Researcher: The target is a GNAT superfamily N-acetyltransferase from Microbacteriaceae, possibly just one domain of it: MDAETGAMYAVFTNGRTPEQRAAIDDALSVDPAEITDTLLALEDGVAAGTASLRPFGDELEVKKVFVAVPFRGQGLSRRIMLELEGIARVRGVASLVLQTGPLQVPAIRLYESLGYVRIEPYGKYGVIEDTLCFRKVLD

The starting design is an antibody Fv, numbered sequentially along each chain: VH: QVQLVQSGAEVKKPGASVKVSCKASGYTSTYDLMNWVRQAPGQGLEWMGLIFLLNGLTNYAQKLQGRVTMTTDTSTSTAYMELRSLRSDDTAVYYCARRLSLTEAMYWGQGTLVTVSS VL: DIQMTQSPSSLSASVGDRVTITCKASQNLIYNVGWYQQKPGKAPKRLIYSGSNLQSGVPSRFSGSGSGTEFTLTISNLQPEDFATYYCQQRHGRNWTFGQGTKLEIK

The two are predicted to dock like this:
């Protein structure tokens, strides 16, 4: 409850600030035109965290969830993931998928706590050594 | 625990509209989804649509597009389903069903009978 | 359009029996299903979500399985309180689709 009262969330597809563009560019390694949604969490007007969605067949891929260092430890990543899940469920997609590195222990713990399970690397990630992929089936 | 209490039974004429309310009490979250499901007399369940309570995004059943509106009022913890241009085959019990994001639990309202007759 | 077809439409069984209800999609789907129980005059109750996950408070004699086009609900050691109508439910694209229901009668 407390973590939800101090955060401001926005969803948009264009009209980005310089800070928003930098965070999105850092989180995206591929064609931005494929992104259907970007969440930007603001705390007192400062970009505190971000995440994006892009289509992957009947599924949606969550692109890197990022929380700026000053805002970590407040449950922001969990709230971002829950909002992405709600959006995906409204859209009726089959599941959420994501990729992360093996050293991203806090992210891995978060995904597991939200019901994501390990899967074989998908799409382009099959060529990346030691990558971890996860899926949460939505019903 | 969560309780969902719906508004009472209604009798409507063809061409009218109906707005059914669903008030939640207990432990809930804005990340929950509210579904609406109806059941005509002697028939099975028919999904009508859902609303994401955080931001009001909706997904309506194709057969009801243009006739249904789902909304939420977070200040009163109440969701609404409005069905317009009523026909006799809209006679049904209308249920709200809340999917809790944090526990995956699903709670149902008691149902609201809407009778459409001339 | 994708249809969800349940079989059988009705079923009679004795207390203690093991019964199976099948739900078939008209096309190969990767979506998992939910299973719902409804008793006369009552709101439905979700028993199983995401194919095989049992809702809290639902007896372990209920189980779900399947993938692709065929999904099953199994009730082991059938009890008198299990008399009800059962529905499967899955997404069809952006829409949710219920099967037509299976009425389970206990002798």
């Amino acid at each position: 409850m407390d973590a939800e009262t101090g955060a401001m969330y926005a969803v948009f597809t264009n009209g980005r600030t310089p800070e928003q563009r930098a965070a999105i560019d850092d989180a995206l390694s591929v064609d931005p035109a494929e992104i259907t949604d970007t969440l930007l969490a603001l705390e007192d007007g400062v970009a505190a965290g971000t995440a994006s969605l892009r289509p992957f067949g009947d599924e949606l891929e969550v692109k890197k969830v990022f929380v700026a260092v000053p805002f970590r430890g407040q449950g922001l990543s969990r709230r971002i993931m829950l909002e992405l899940e709600g959006i995906a469920r409204v859209r009726g997609v089959a599941s959420l998928v994501l990729q992360t590195g093996p050293l991203q222990v806090p992210a891995i713990r978060l995904y597991e706590s939200l019901g994501y399970v390990r899967i074989e690397p998908y799409g382009k990630y099959g060529v990346i050594e030691d990558t971890l992929c996860f899926r949460k089936v939505l019903d | 625990q969560v309780q969902l209490v719906q508004s009472g039974a209604e009798v409507k004429k063809p061409g009218a509209s109906v707005k059914v309310s669903c008030k939640a009490s207990g432990y809930t979250s804005t990340y929950d989804l509210m579904n609406w499901v109806r059941q005509a007399p002697g028939q099975g369940l028919e999904w009508m649509g859902l609303i994401f309570l955080l931001n009001g995004l909706t997904n309506y059943a194709q057969k009801l597009q243009g006739r249904v509106t789902m909304t939420t009022d977070t200040s009163t913890s109440t969701a609404y389903m409005e069905l317009r241009s009523l026909r006799s085959d809209d006679t049904a019990v209308y249920y709200c069903a809340r999917r809790l994001s944090l526990t995956e639990a699903m709670y149902w309202g008691q149902g609201t009978l809407v009778t459409v007759s001339s | 359009d994708i249809q969800m077809t349940q079989s059988p439409s009705s079923l009679s069984a004795s207390v203690g029996d093991r019964v199976t209800i099948t739900c078939k999609a008209s096309q190969n789907l990767i979506y998992n299903v939910g299973w719902y129980q409804q008793k006369p005059g009552k709101a439905p109750k979700r028993l199983i979500y995401s194919g095989s996950n049992l809702q809290s408070g639902v007896p372990s004699r209920f189980s779900g399985s399947g993938s692709g086009t065929e999904f099953t609900l199994t009730i082991s050691n059938l009890q008198p309180e299990d008399f009800a109508t059962y529905y499967c439910q899955q997404r069809h694209g952006r829409n949710w689709t219920f099967g037509q229901g299976t009425k389970l009668e206990i002798k």

How does it sit?

Modeller: All structures and outcomes here come from comparing computed predictions, not from measurement. VH lies along a target helix, with Y31 against the target's R79, L82 and E83, and F52, L50 and L57 around its V90. VH R99 and E104 form salt bridges with the target's D139 and R89, respectively. VL meets the target's loop at G92 and A94 and its tail at L138 and D139.

Researcher: The first round swaps W to R at position 96 of VL, in CDR-L3. What happens?

Modeller: It scores far below the starting design. The tryptophan rests on the target's D139, and the arginine variant has no reliable placement, so contacts can't tell us why.

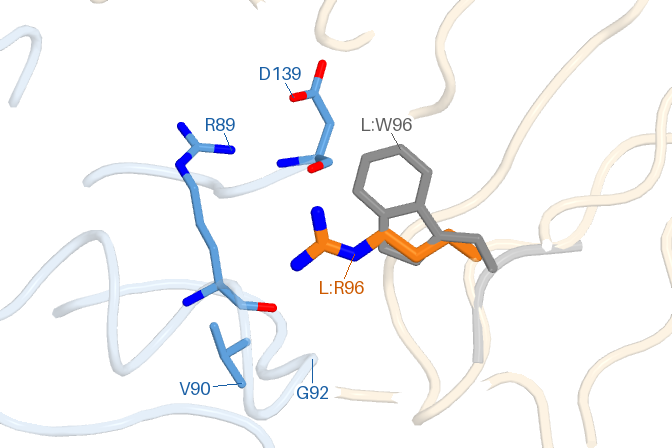
VL W to R at position 96, overlaid on the earlier pose near target R89 and D139, with the old side chain gray, the new orange and the target blue. The close-ups each come from a single predicted structure, whose polar contacts are dashed; the discussion ignores those that don't recur across predictions.

Researcher: And F to Y at position 52 of VH, in CDR-H2?

Modeller: That is predicted to be severely damaging. The phenylalanine covers the target's E83, G86 and V90, whereas the tyrosine variant can't be docked with confidence. An added hydroxyl may be awkward on this largely nonpolar patch.

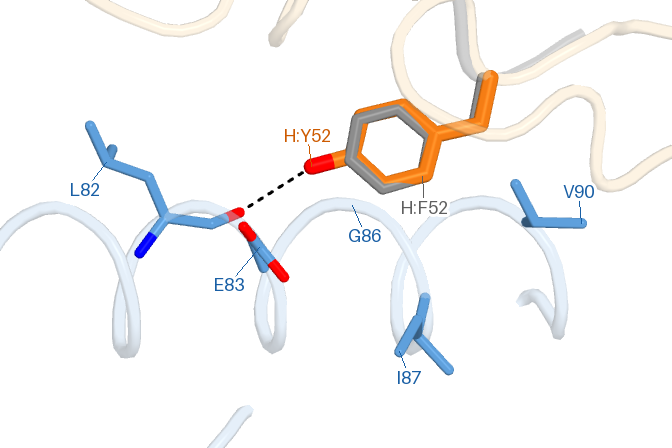
VH F to Y at position 52, with target E83, G86 and V90.

Researcher: What about G to S at position 93 of VL, in CDR-L3?

Modeller: The modelled interface deteriorates sharply, leaving the pose uncertain. The glycine only grazes the target's G92, so its value may lie in the backbone shapes it allows.

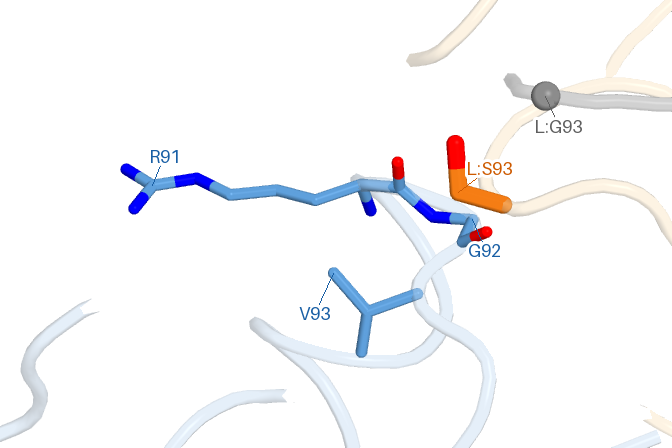
VL G to S at position 93, overlaid on the earlier pose near target G92.

Researcher: Y to P at position 49, in the VL framework?

Modeller: Predicted affinity is much lower, with no dependable pose. The tyrosine just brushes the target's D139, but proline lacks a backbone NH and could distort the approach to CDR-L2.

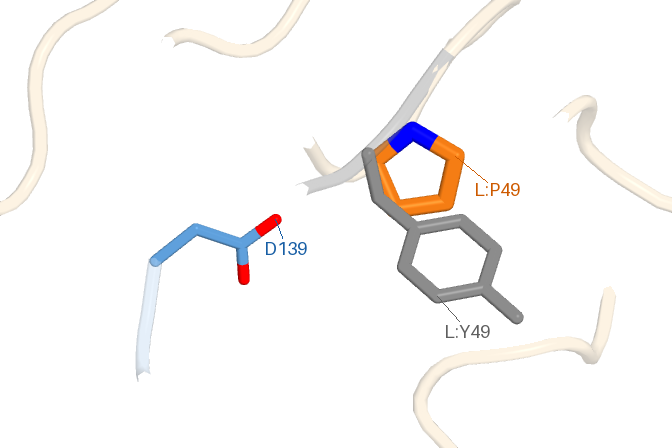
VL Y to P at position 49, overlaid on the earlier pose near target D139.

Researcher: How does F to L at position 52 of VH fare?

Modeller: It scores far below the starting design, and its placement is unresolved. Leucine is hydrophobic too, so the ring's flat shape may matter over the target's G86, which has no side chain.

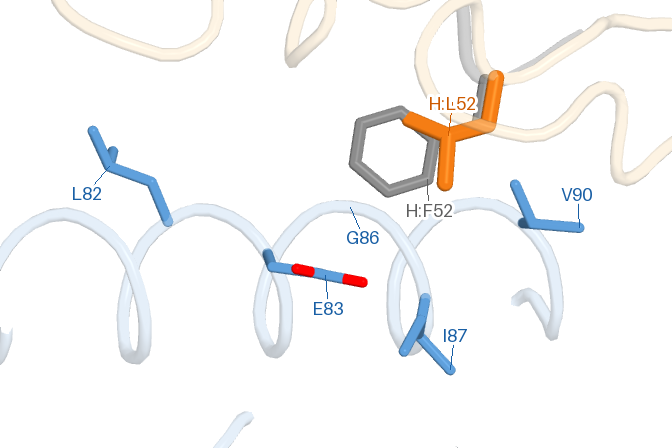
VH F to L at position 52, overlaid on the earlier pose near target G86 and V90.

Researcher: Next is I to K at position 30 of VL, in CDR-L1.

Modeller: This is predicted to be advantageous and becomes the running best. Both residues make only glancing contact with the target's D58. Lysine's positive charge plausibly suits that acidic neighbour, though no salt bridge appears in this model.

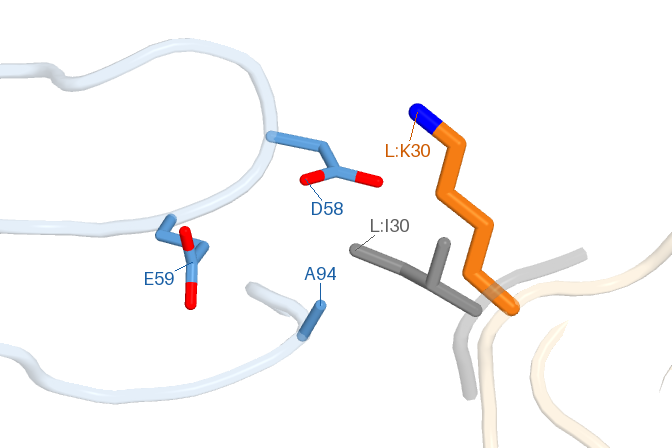
VL I to K at position 30, with target D58 and E59.

Researcher: With VL K30 in place, what does W to R at position 96 of VL do?

Modeller: The modelled interface improves, and the swap is kept. Where tryptophan leaned on the target's D139, arginine hydrogen-bonds to the backbone of its R89. VL R91 gains a salt bridge with target D139, and VL G93 a backbone bond with target G92, though VL R91 loses its bonds to the target backbone. Only VL K30 separates this from the first round, and the contacts don't explain the reversal.

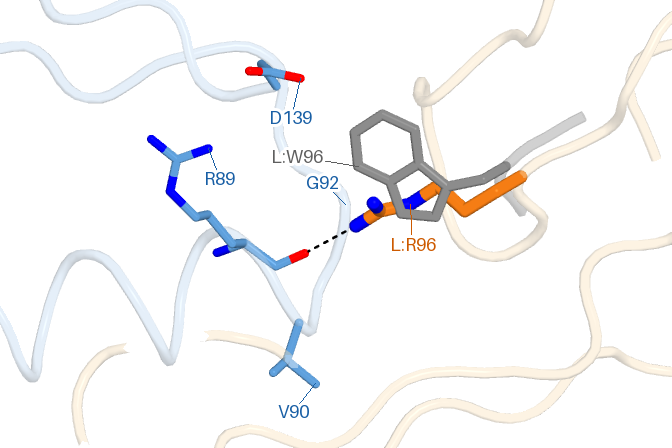
VL W to R at position 96, with target R89 and D139.

Researcher: Y to F at position 31 of VH, in CDR-H1?

Modeller: Predicted affinity is lower than for the running best. Either ring lies against the target's R79, L82 and E83, but VH E104 loses its salt bridge to target R89. How removing the hydroxyl would cause that is unclear.

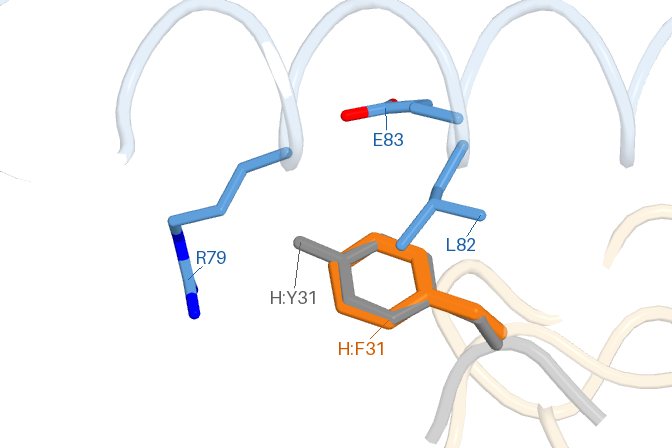
VH Y to F at position 31, with target R79, L82 and E83.

Researcher: What of E to R at position 104 of VH, in CDR-H3?

Modeller: It is expected to enhance affinity and joins the running best. Glutamate paired with the target's R89 but sat near its acidic E85 and D139. Arginine forms a salt bridge with target D139 and bonds to the backbone of target V137. Matching the acidic tail seems to outweigh both the target's nearby positive R89 and K136 and the loss of VL R91's salt bridge.

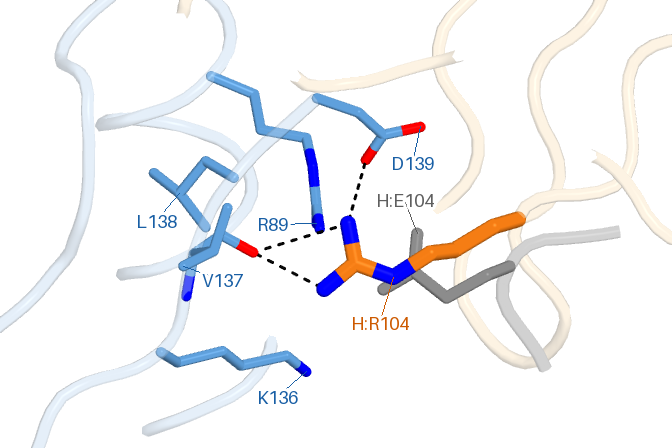
VH E to R at position 104, with target R89, V137 and D139.

Researcher: Now a pair: L to S at position 54 of VH, and N to M at position 32 of VL.

Modeller: Together they score above the running best, and both are carried forward. In CDR-H2, serine hydrogen-bonds to the target's E83, which leucine merely lay against. In CDR-L1, methionine extends asparagine's contact with target A94 to hydrophobic V93. VH F52 also reaches target I87, while VH R99 loses its salt bridge. Both swaps look chemically apt, but their contributions can't be separated.

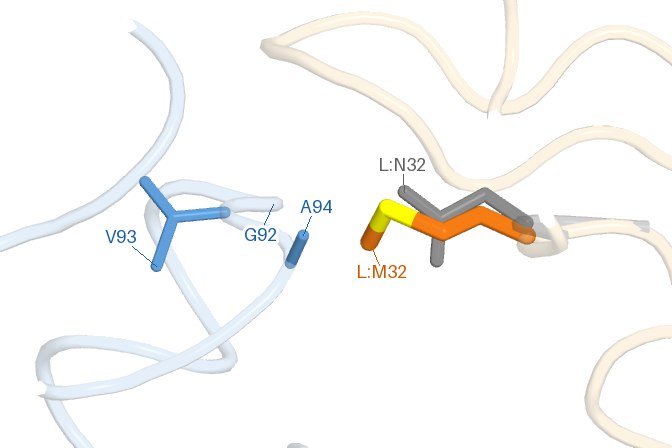
VL N to M at position 32, with the old binder overlaid on the new pose near target V93 and A94.

Researcher: What about Y to R at position 31 and S to G at position 54, both in VH?

Modeller: The pair is expected to reduce affinity greatly. Arginine keeps tyrosine's contact with the target's L82, but glycine can't make serine's hydrogen bond to target E83, and VH N55 loses its own bond there. Leaving that carboxylate without these partners could be costly, though either swap may be responsible.

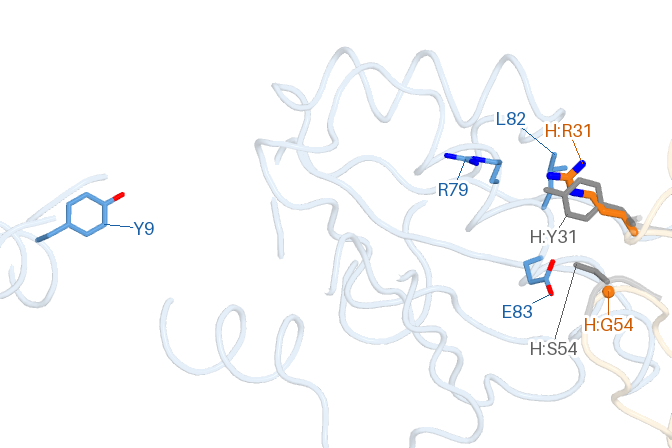
VH Y to R at position 31 and S to G at position 54, with target L82 and E83.

Researcher: And S to Y at position 54 of VH alone?

Modeller: The modelled interface deteriorates. Tyrosine presses against the target's E83 instead of hydrogen-bonding, and VH N55 comes away from target V11. A small donor seems to fit better than a bulky one.

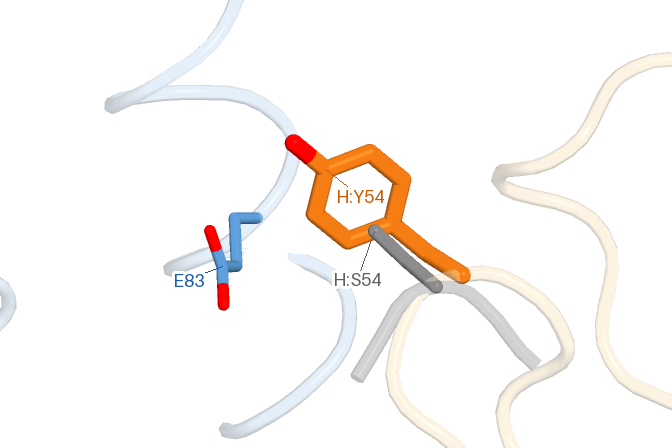
VH S to Y at position 54, with target E83.

Researcher: F to T at position 52 of VH?

Modeller: That scores below the running best. Phenylalanine spans the target's E83, G86, I87 and V90, while threonine reaches only G86. VH L50 and L57 also lose target V90, suggesting that the ring organises this hydrophobic cluster.

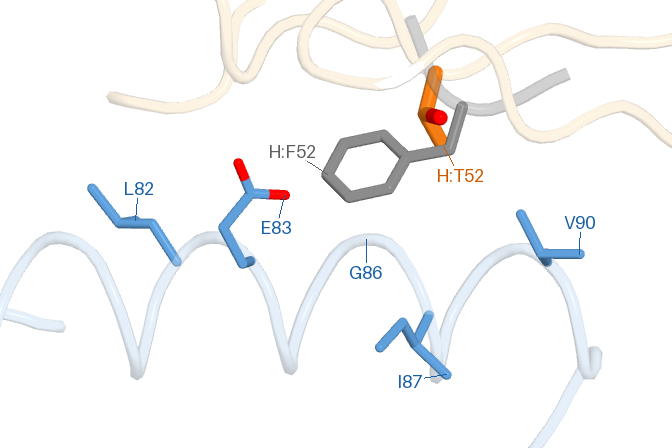
VH F to T at position 52, with target G86, I87 and V90.

Researcher: Suppose VH takes F to Y at position 52 with S to N at position 54.

Modeller: The combination is predicted to be damaging. Asparagine preserves serine's hydrogen bond to the target's E83 and tyrosine adds its own, but the ring loses target I87. VH L57 loses I87 too, and VH L50 leaves target V90. Extra polar bonding apparently doesn't repay the lost packing, although this round isolates neither swap.

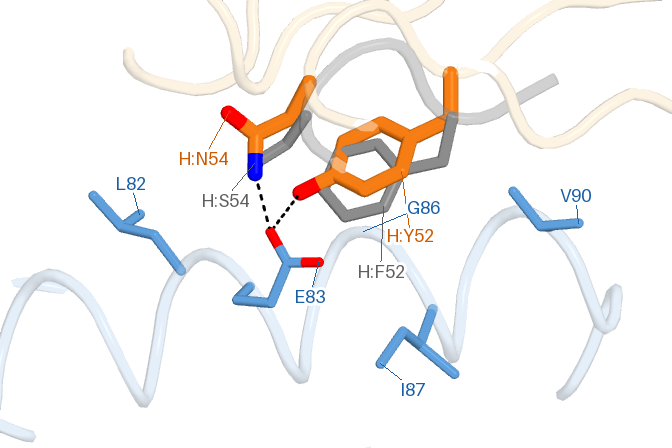
VH F to Y at position 52 and S to N at position 54, with target E83, I87 and V90.

Researcher: How about Y to H at position 49 of VL?

Modeller: It is predicted to be tolerated, scoring about level, so the running best keeps tyrosine. Both rings rest on the target's D139. VL S50 loses its hydrogen bond there while VL Y31 gains one to the backbone of target L138, perhaps an even trade.

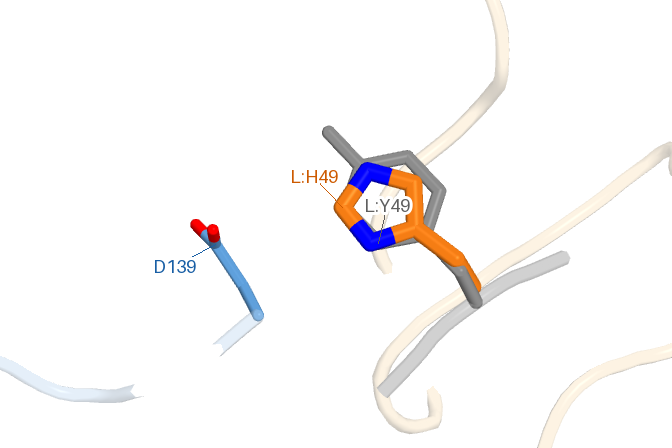
VL Y to H at position 49, with target D139.

Researcher: Then Y to V at position 31 and N to F at position 55, both in VH?

Modeller: Predicted affinity is far lower. Valine keeps the target's L82 and adds R79 and E83. In CDR-H2, phenylalanine lies against target L39, E83 and I87, giving up asparagine's contact with V11 and hydrogen bond to E83. VL S50 also loses its bond to target D139. Lost hydrogen bonds may outweigh the added packing, but neither swap can be singled out.

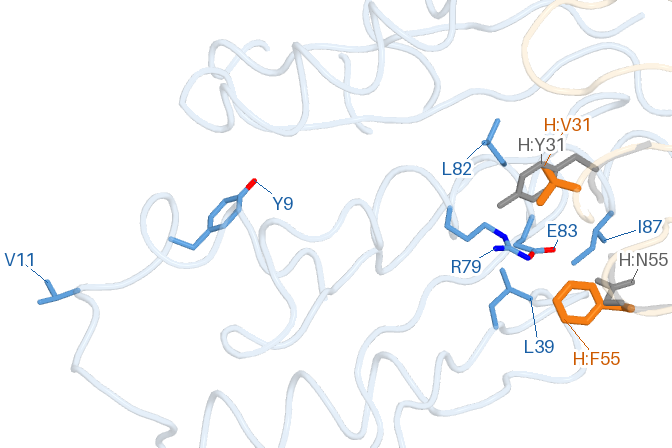
VH Y to V at position 31 and N to F at position 55, with target V11, L82 and E83.

Researcher: And Y to N at position 31 of VL, in CDR-L1?

Modeller: Predicted affinity is essentially unchanged, and the running best stands. Tyrosine bonds to the backbone of the target's A94 and touches A94 and V137, while asparagine makes no lasting contact. Those interactions appear dispensable.

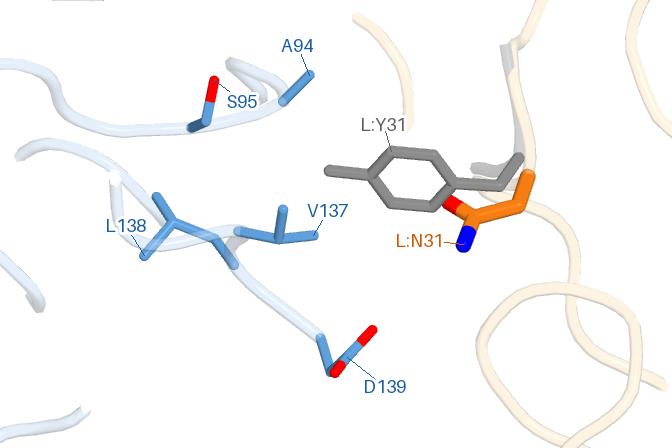
VL Y to N at position 31, with target A94 and V137.

Researcher: Which design comes out best overall?

Modeller: The one carrying VH S54 and R104 with VL K30, M32 and R96: VH: QVQLVQSGAEVKKPGASVKVSCKASGYTSTYDLMNWVRQAPGQGLEWMGLIFLSNGLTNYAQKLQGRVTMTTDTSTSTAYMELRSLRSDDTAVYYCARRLSLTRAMYWGQGTLVTVSS VL: DIQMTQSPSSLSASVGDRVTITCKASQNLKYMVGWYQQKPGKAPKRLIYSGSNLQSGVPSRFSGSGSGTEFTLTISNLQPEDFATYYCQQRHGRNRTFGQGTKLEIK

It scores far above the start, with a confidently predicted interface. VL K30 now forms a salt bridge with the target's D58, although VH R104 no longer shows its earlier contacts.

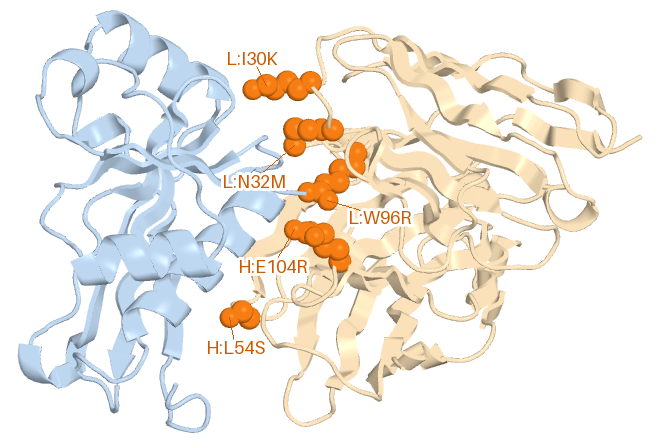
The final complex, with the target pale blue, the binder pale orange and side chains changed from the start as orange spheres.

Researcher: So what does this target want from a binder?

Modeller: The predictions favor a hydrophobic cluster over the target's G86, I87 and V90, built on VH F52 with L50 and L57, and small hydrogen-bond donors, VH S54 and N55, beside target E83. They favor tyrosine at VH 31, positive charge at VL 30 near target D58, and arginine at VH 104 toward the acidic tail. Arginine at VL 96 suits the backbone of target R89, but is favored only in a design carrying VL K30. Methionine at VL 32 fits target V93 and A94, though it was never tried alone.

VL 31 accepts asparagine, and VL 49 histidine. The predictions argue against replacing VH F52, putting a bulky ring at VH 54, stripping target E83 of its partners, or placing proline at VL 49 or serine at VL 93.